User: What part of the flagellar regulatory FleQ domain-containing protein from Gammaproteobacteria does this nanobody cover?
Target: MDNTDGMIMVVNRSGSAAENLKELIEFMDAPNVCTATPAKWQQEIGDNRLEAVFIGPDLSDKDVRSLVDDIGKLDPNIPIVMLTEEDQE
Starting nanobody: QVQLQESGGGLVQAGGSLRLSCAASGITLINAVLAWYRQTPGKQRERIAIIDSGGRTDYVDSVKGRFTISRDDAKNTMYLQMNSLIPEDTAVYYCNLLDRAPGVLTLFWGRGTQVTVSS

Structure prediction before any mutation:
Amino acid sequence: MDNTDGMIMVVNRSGSAAENLKELIEFMDAPNVCTATPAKWQQEIGDNRLEAVFIGPDLSDKDVRSLVDDIGKLDPNIPIVMLTEEDQE
Amino acid sequence: QVQLQESGGGLVQAGGSLRLSCAASGITLINAVLAWYRQTPGKQRERIAIIDSGGRTDYVDSVKGRFTISRDDAKNTMYLQMNSLIPEDTAVYYCNLLDRAPGVLTLFWGRGTQVTVSS
Repeated sequence: MDNTDGMIMVVNRSGSAAENLKELIEFMDAPNVCTATPAKWQQEIGDNRLEAVFIGPDLSDKDVRSLVDDIGKLDPNIPIVMLTEEDQE
Repeated sequence: QVQLQESGGGLVQAGGSLRLSCAASGITLINAVLAWYRQTPGKQRERIAIIDSGGRTDYVDSVKGRFTISRDDAKNTMYLQMNSLIPEDTAVYYCNLLDRAPGVLTLFWGRGTQVTVSS
């Protein structure tokens, strides 16, 4: 059944890193994944049901804290997954 | 600490083959999604092959049929078999691991290995 029961959103600054993460997450058999910035993430929900939010990895601590707070106010049951990135020297 | 170490790169004539390896330490591959990326100067890294924990694979069209990604979880190592190489395959090749833990996804990158295909 393809009712688009949920949207998974990757919230990061714009750029290719967000698109790479979207593709990797979609490969993990996730439903439709979209990307957004901290400024626009709520409007990008539209009529969809927000199923989960992936945050990062290129956001400031302030933006992360604000997002976590705002997602919790929207629906405290929405899972939040932190995205982190480790490069080698 | 987690380390990904690529090996097997080098100089090869067009039409030749190389096998890249990515050995992981400090983390197990078993539940990870693994990928190979490549990058030429001035361009963004491009994901060329991906393999999930169940062995499902996908490739970009430019390498499909020529490259094969595989994993050996017992050896904690991923591979890229590269056949029928062309000069356009010249790039730095990066190992990438997406680790899943409760509430956190972490991307790990290797340092890269140079592949040079001469005409």

Model: It covers two neighbouring patches. One is helical, with oily L21, L24, F27 and M28 beside acidic E23. The other is the stretch from V81 to Q88. In the starting design, CDR1 and CDR2 lean mostly on target F27, framework R47 forms a salt bridge with target E23, and CDR3 lies along the second patch, its L105 and L107 trading backbone hydrogen bonds with target M82, T84 and E86. Numbering is sequential along each chain. Structures and outcomes alike are computed: each swap's effect is inferred from how a structure prediction model rates the interface, and nothing is measured.

User: Take V33I+S53G+V104T. Is this design an improvement over the starting one for binding the target?

Model: V33 in CDR1 packs on target F27 and M28, S53 in CDR2 touches nothing steadily, and V104 in CDR3 packs on target M82. Yes, a plain improvement is predicted, and this becomes the working design. I33 keeps both contacts, G53 still touches nothing, and T104 only grazes target V81, M82 and T84. Isoleucine's slightly larger oily surface may help, but the contacts don't settle it.

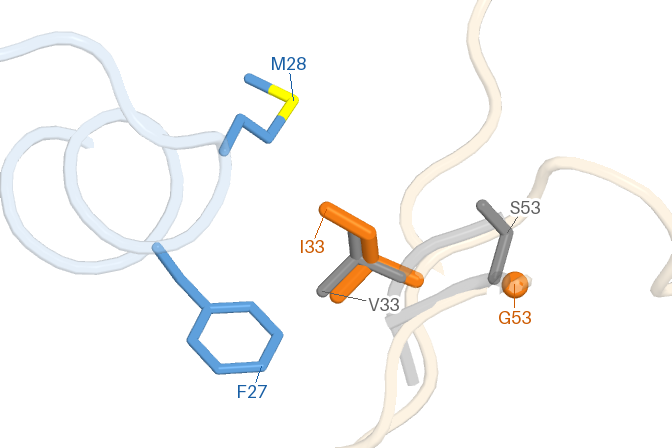
V33I and S53G beside target F27 and M28, with old side chains gray, new ones orange and target residues blue. Dashes in these pictures mark polar contacts in a single prediction; a bond that most other predictions lack is treated as absent in the text.

User: Next, I51L+R56K+L107V. Favourable or unfavourable for binding?

Model: I51 grazes target F27. R56, also in CDR2, hydrogen-bonds to the backbone of F27 and forms a salt bridge with target D29. L107 in CDR3 packs on target L21, L24 and E85. Unfavourable, by a wide predicted margin, so the working design stays. The nanobody is no longer placed with confidence, so no new contacts can be read. Valine's smaller side chain may cover less of the oily L21 and L24, though three swaps came together.

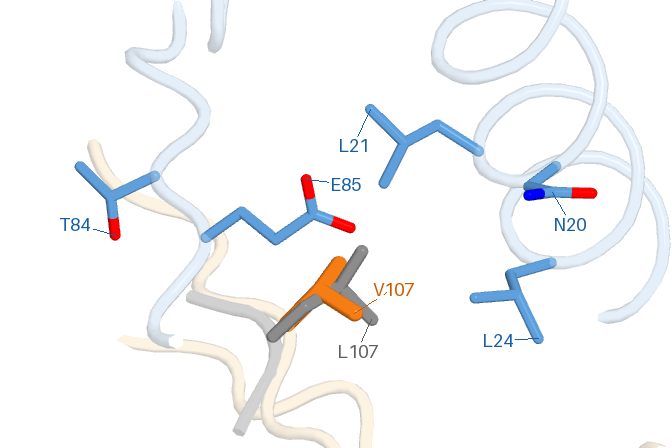
L107V near target N20, L21, L24, T84 and E85.

User: With I33F+L105K+T106R, does binding to the target go down?

Model: I33 sits on target F27 and M28, L105 on target F54, V81 and L83, and T106 hydrogen-bonds to target T84. Yes, predicted binding goes down, and far; the swaps are dropped. The model can't settle on a pose. A likely contributor is K105, which puts a charge among oily target side chains.

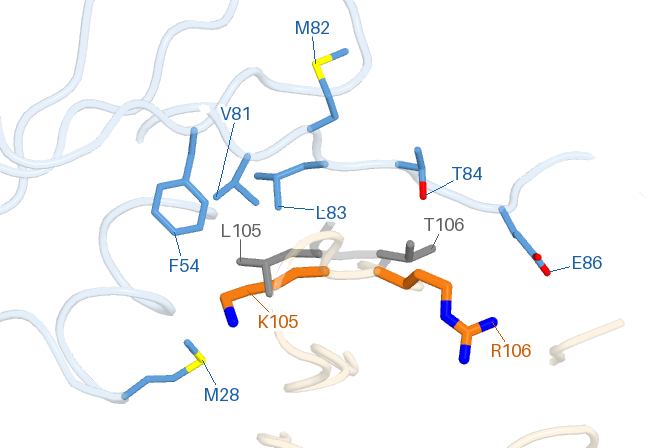
L105K and T106R near target M28, F54, V81, M82, L83, T84 and E86.

User: Is I50N+R56K+G103K better than the working design?

Model: I50 in CDR2 packs on target F27, R56 holds F27 and D29, and G103 in CDR3 pairs backbone to backbone with target M82. No, it's a large step backward in the prediction, and the working design stands. The new contacts are unresolved. Asparagine offers less oily surface to F27 than isoleucine does, which may be part of the loss.

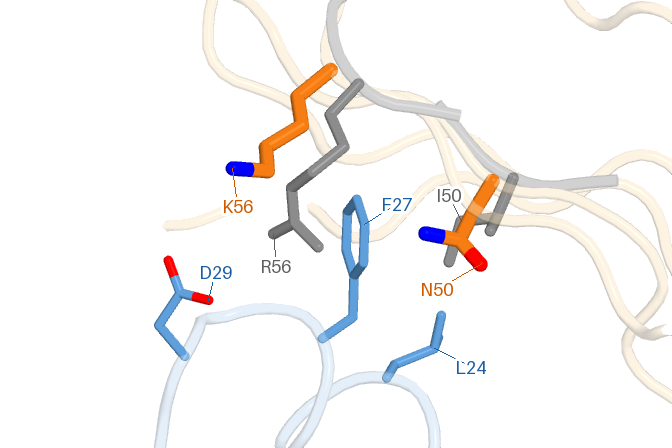
R56K and I50N near target L24, F27 and D29.

User: What about G103S+T104P+L105F: favourable or unfavourable?

Model: These are three CDR3 neighbours. G103 and L105 both share backbone hydrogen bonds with target M82, L105 also packs on target F54, V81 and L83, and T104 makes only light contact. Unfavourable: predicted binding is plainly worse, and nothing carries forward. The pose is too uncertain to read. Proline stiffens the backbone, which may disturb the pairing on either side of it.

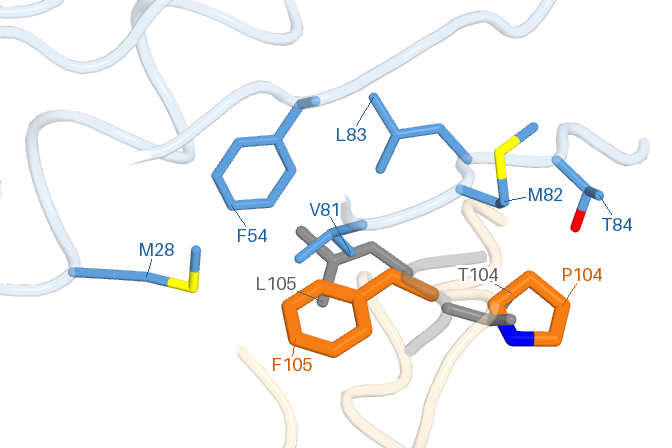
L105F and T104P near target M28, F54, V81, M82, L83 and T84.

User: After I50H+D52W+G103W, does binding drop?

Model: I50 and D52, both in CDR2, pack on target F27, and G103 pairs with the backbone of target M82. Yes, it is predicted to drop a long way, and the working design is unchanged. No dependable arrangement emerges. Tryptophan is far bulkier than aspartate or glycine, so crowding is a plausible cause.

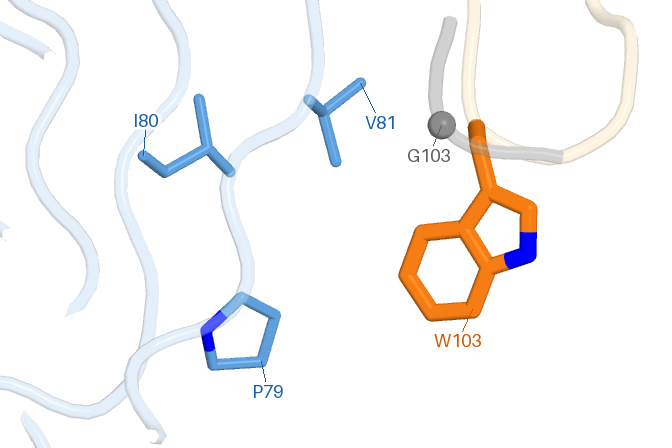
G103W near target P79, I80 and V81.

User: Does R100L+G103L+L107N improve on the working design?

Model: R100 in CDR3 brushes target M28, G103 pairs with target M82, and L107 packs on target L21, L24 and E85. No, the model expects much weaker binding, so these swaps are set aside. Their contacts can't be trusted. Asparagine is polar where leucine met oily L21 and L24, and that mismatch probably hurts.

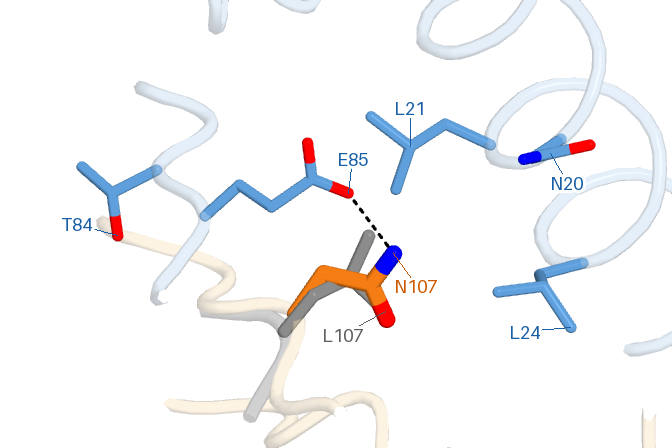
L107N near target N20, L21, L24, T84 and E85.

User: And T104A+T106D+L107P, favourable or not?

Model: T104 touches the target lightly, T106 hydrogen-bonds to target T84, and L107 pairs its backbone with target T84 and E86. Unfavourable, with a large predicted loss; the working design remains. The interface is left undefined. Proline can make fewer backbone hydrogen bonds than other residues, a likely handicap at a position that relies on them.

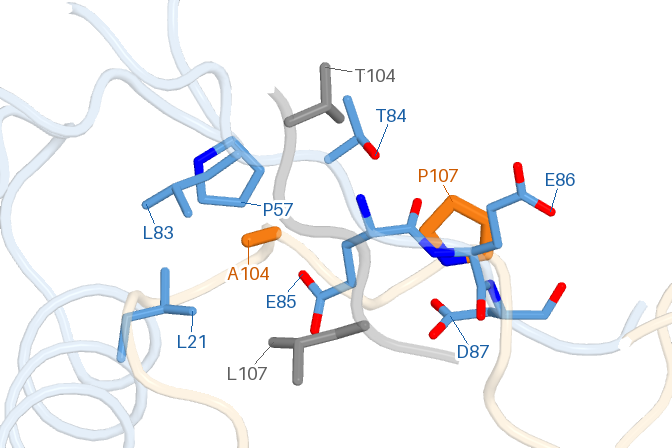
L107P and T104A, laid onto the earlier pose, near target L21, P57, L83, T84, E85, E86 and D87.

User: Does binding go down with D58Y+G103P+L107F?

Model: D58 in CDR2 grazes target F27, G103 pairs with target M82, and L107 sits by target L21, L24 and E85. Yes, far down by prediction, and the swaps are not kept. Again the binder has no reliable placement. Phenylalanine is bulkier than leucine and may not fit beside L21 and L24, but proline at 103 could matter as much.

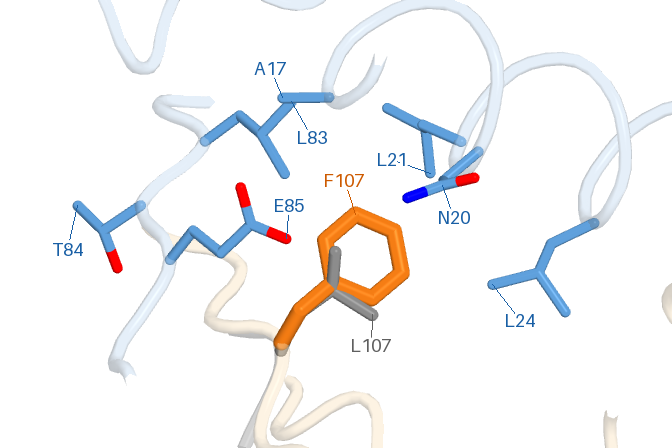
L107F near target A17, N20, L21, L24, L83, T84 and E85.

User: Is R56F+T104Y+F108H an improvement?

Model: R56 bonds to the backbone of target F27 and to the side chain of target D29, T104 makes slight contact, and F108 in CDR3 packs on target E86. No, it's predicted to be far worse, leaving the working design in place. The contacts are lost to an uncertain pose. Phenylalanine has no charge to offer D29, which probably costs something.

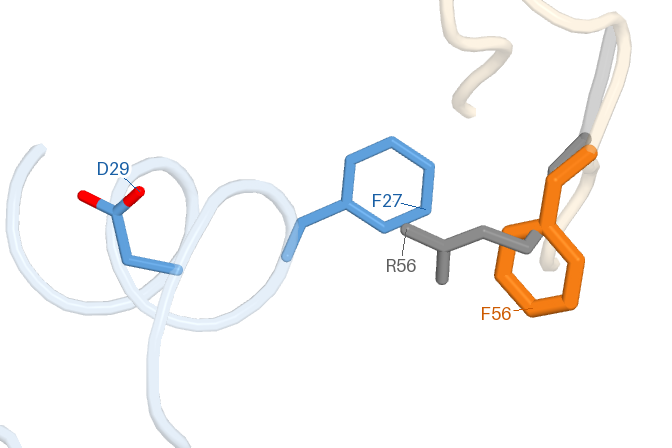
R56F near target F27 and D29.

User: I50V+R100V+L107Y: favourable or unfavourable?

Model: I50 packs on target F27, R100 brushes target M28, and L107 lies against target L21, L24 and E85. Unfavourable; a large loss is predicted, and the working design holds. Where the new side chains go is unclear. Tyrosine is larger and more polar than leucine, so it may suit the oily L21 and L24 less well.

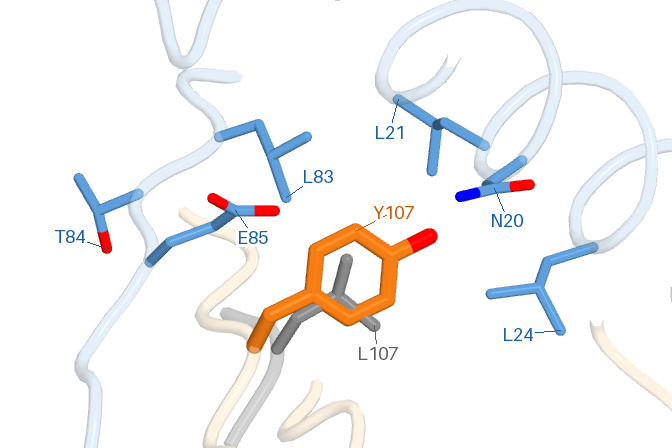
L107Y near target N20, L21, L24, L83, T84 and E85.

User: With I30S+R56K+G103L, is binding going down?

Model: I30 in CDR1 has no steady target contact, R56 holds target F27 and D29, and G103 pairs with target M82. Yes, predicted binding is plainly lower, so the working design stays. Yet this pose is readable: K56 keeps the hydrogen bond and salt bridge, and L103 keeps the backbone pairing. The contacts don't explain the loss.

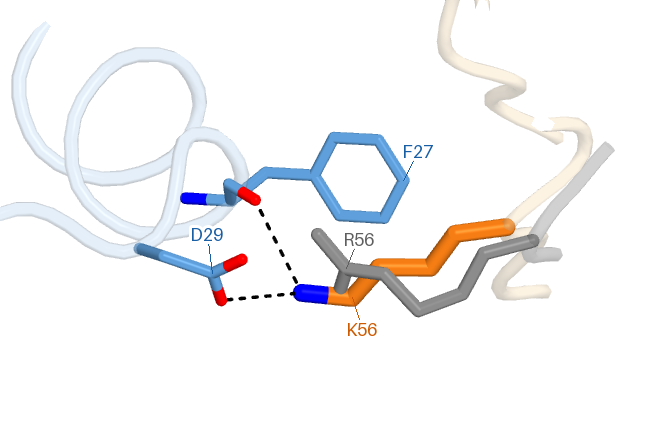
R56K near target F27 and D29.

User: Does R56I+R100H+T104G beat the working design?

Model: R56 reaches target F27 and D29, while R100 and T104 touch the target only lightly. No, a large step backward is predicted, and the swaps are discarded. No firm pose comes out. Isoleucine can neither hydrogen-bond through its side chain nor pair with the charge on D29, a likely part of the problem.

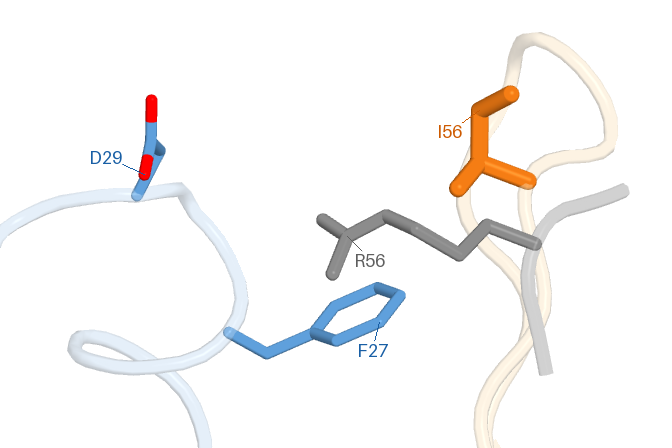
R56I near target F27 and D29.

User: State whether D52E+T104G+L105I is favourable.

Model: D52 packs on target F27, T104 makes light contact, and L105 packs on target F54, V81 and L83 while pairing with M82 and T84. It's unfavourable, with far weaker binding predicted; the working design is untouched. The new interface can't be read. Glycine makes a chain more flexible, which may loosen the stretch that pairs with the target.

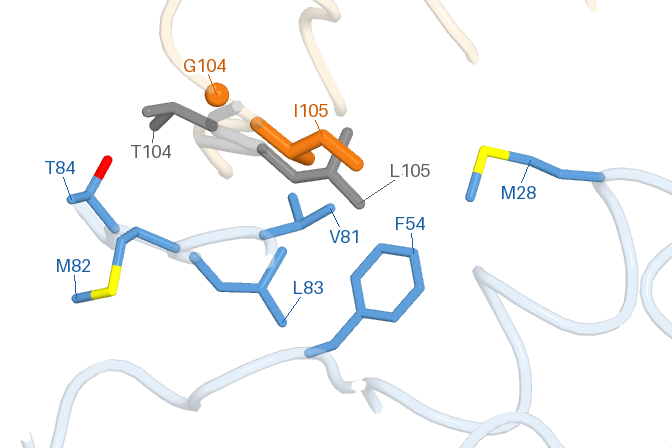
L105I and T104G near target M28, F54, V81, M82, L83 and T84.

User: After R56K+L98V+G103L, does binding go down?

Model: R56 holds target F27 and D29, L98 in CDR3 grazes target L24, and G103 pairs with target M82. No, it goes up instead, by a large predicted margin, and this becomes the working design. K56 and L103 keep the old bonds, while V98 now packs on L24. I33 also gains L24, D58 gains F27 and L105 gains M28. Against that, Y37 loses its hydrogen bond to target N20, and R47 its salt bridge with E23. Fuller oily contact around L24 may explain the gain, but no single swap can claim it.

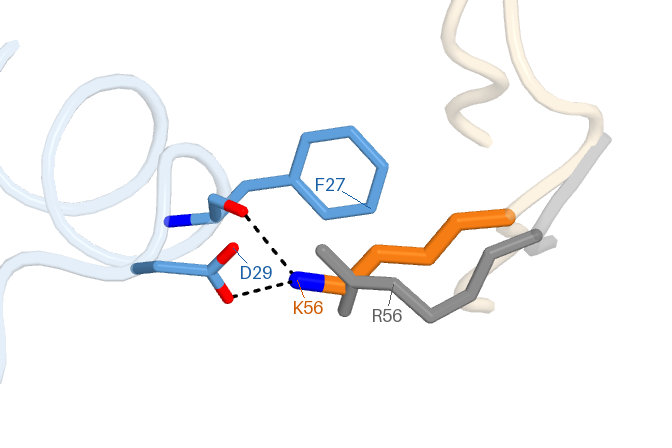
R56K near target F27 and D29.

User: Is V98Y+L105F+F108T an improvement on that?

Model: V98 packs on target L24, L105 on target M28, F54 and L83, and F108 on target E86. No, the prediction falls far back, and the working design is kept. The pose is no longer dependable. Tyrosine is much bulkier than valine and may crowd the space by L24.

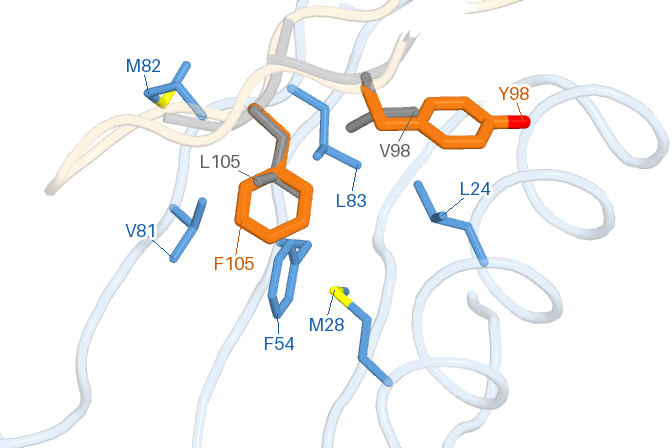
L105F and V98Y near target L24, M28, F54, V81, M82 and L83.

User: I50R+I51L+A101R: favourable or unfavourable?

Model: I50 packs on target F27, I51 grazes it, and A101 in CDR3 has no steady contact. Favourable: binding is predicted to be plainly better, and this is the new working design. R50 packs on both L24 and F27, and R47 regains its salt bridge with E23. L51 still grazes F27, and R101 touches nothing steadily. Arginine's long carbon chain can cover oily side chains, a plausible source of the gain.

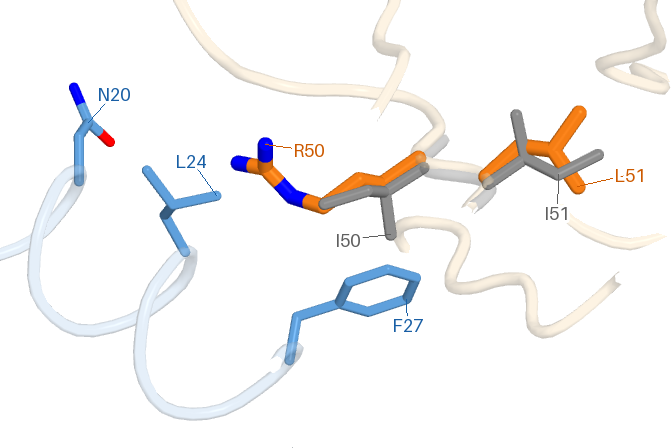
I50R and I51L near target N20, L24 and F27.

User: With L103F+L107Y+F108Y, does binding go down?

Model: L103 pairs with target M82, L107 pairs with T84 and E86 and packs on E85, and F108 packs on E86. Yes, far down in the prediction, so the working design stands. The backbone pairing survives, and Y107 even adds contacts with target L24 and L83, though R111 no longer packs on Q88. The contacts don't account for so large a drop.

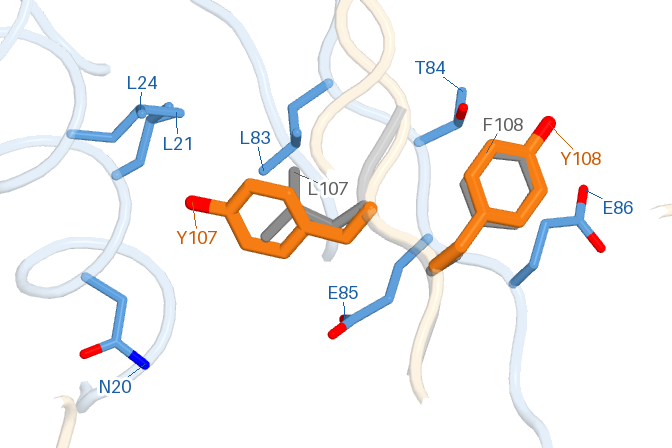
L107Y and F108Y near target N20, L21, L24, L83, T84, E85 and E86.

User: Which design is best overall?

Model: The one carrying I50R+I51L+A101R on top of the earlier gains, predicted to bind far better than the start. Whether it really binds is unknown.
Best design: QVQLQESGGGLVQAGGSLRLSCAASGITLINAILAWYRQTPGKQRERIARLDGGGKTDYVDSVKGRFTISRDDAKNTMYLQMNSLIPEDTAVYYCNLVDRRPLTLTLFWGRGTQVTVSS

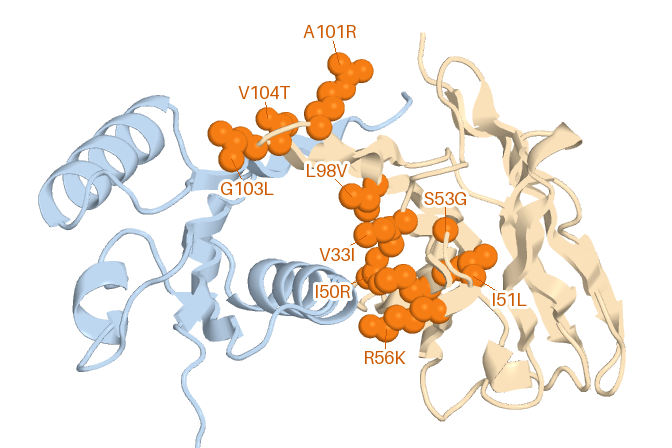
The whole complex, target pale blue and binder pale orange, with side chains that differ from the start as orange spheres.

User: So what does this target want from a binder?

Model: The predictions favor a CDR3 that pairs along target M82, T84 and E86, with leucine at 105 and 107. Every replacement tried at those two positions came with a loss, whether smaller, larger, polar or charged, though always alongside other swaps. Proline in this stretch is best avoided, and T104, T106 and F108 are best left alone on the same shared evidence.

Against the helical patch, the predictions favor isoleucine at 33, compact valine at 98 and long arginine at 50, covering L24, F27 and M28. Position 56 wants a positive charge for D29: lysine keeps the contacts arginine made, while phenylalanine and isoleucine appear only in losing designs. R47 offers the same kind of match to E23. Leucine at 103 sits in the best design but also in losing ones, so its own value stays open.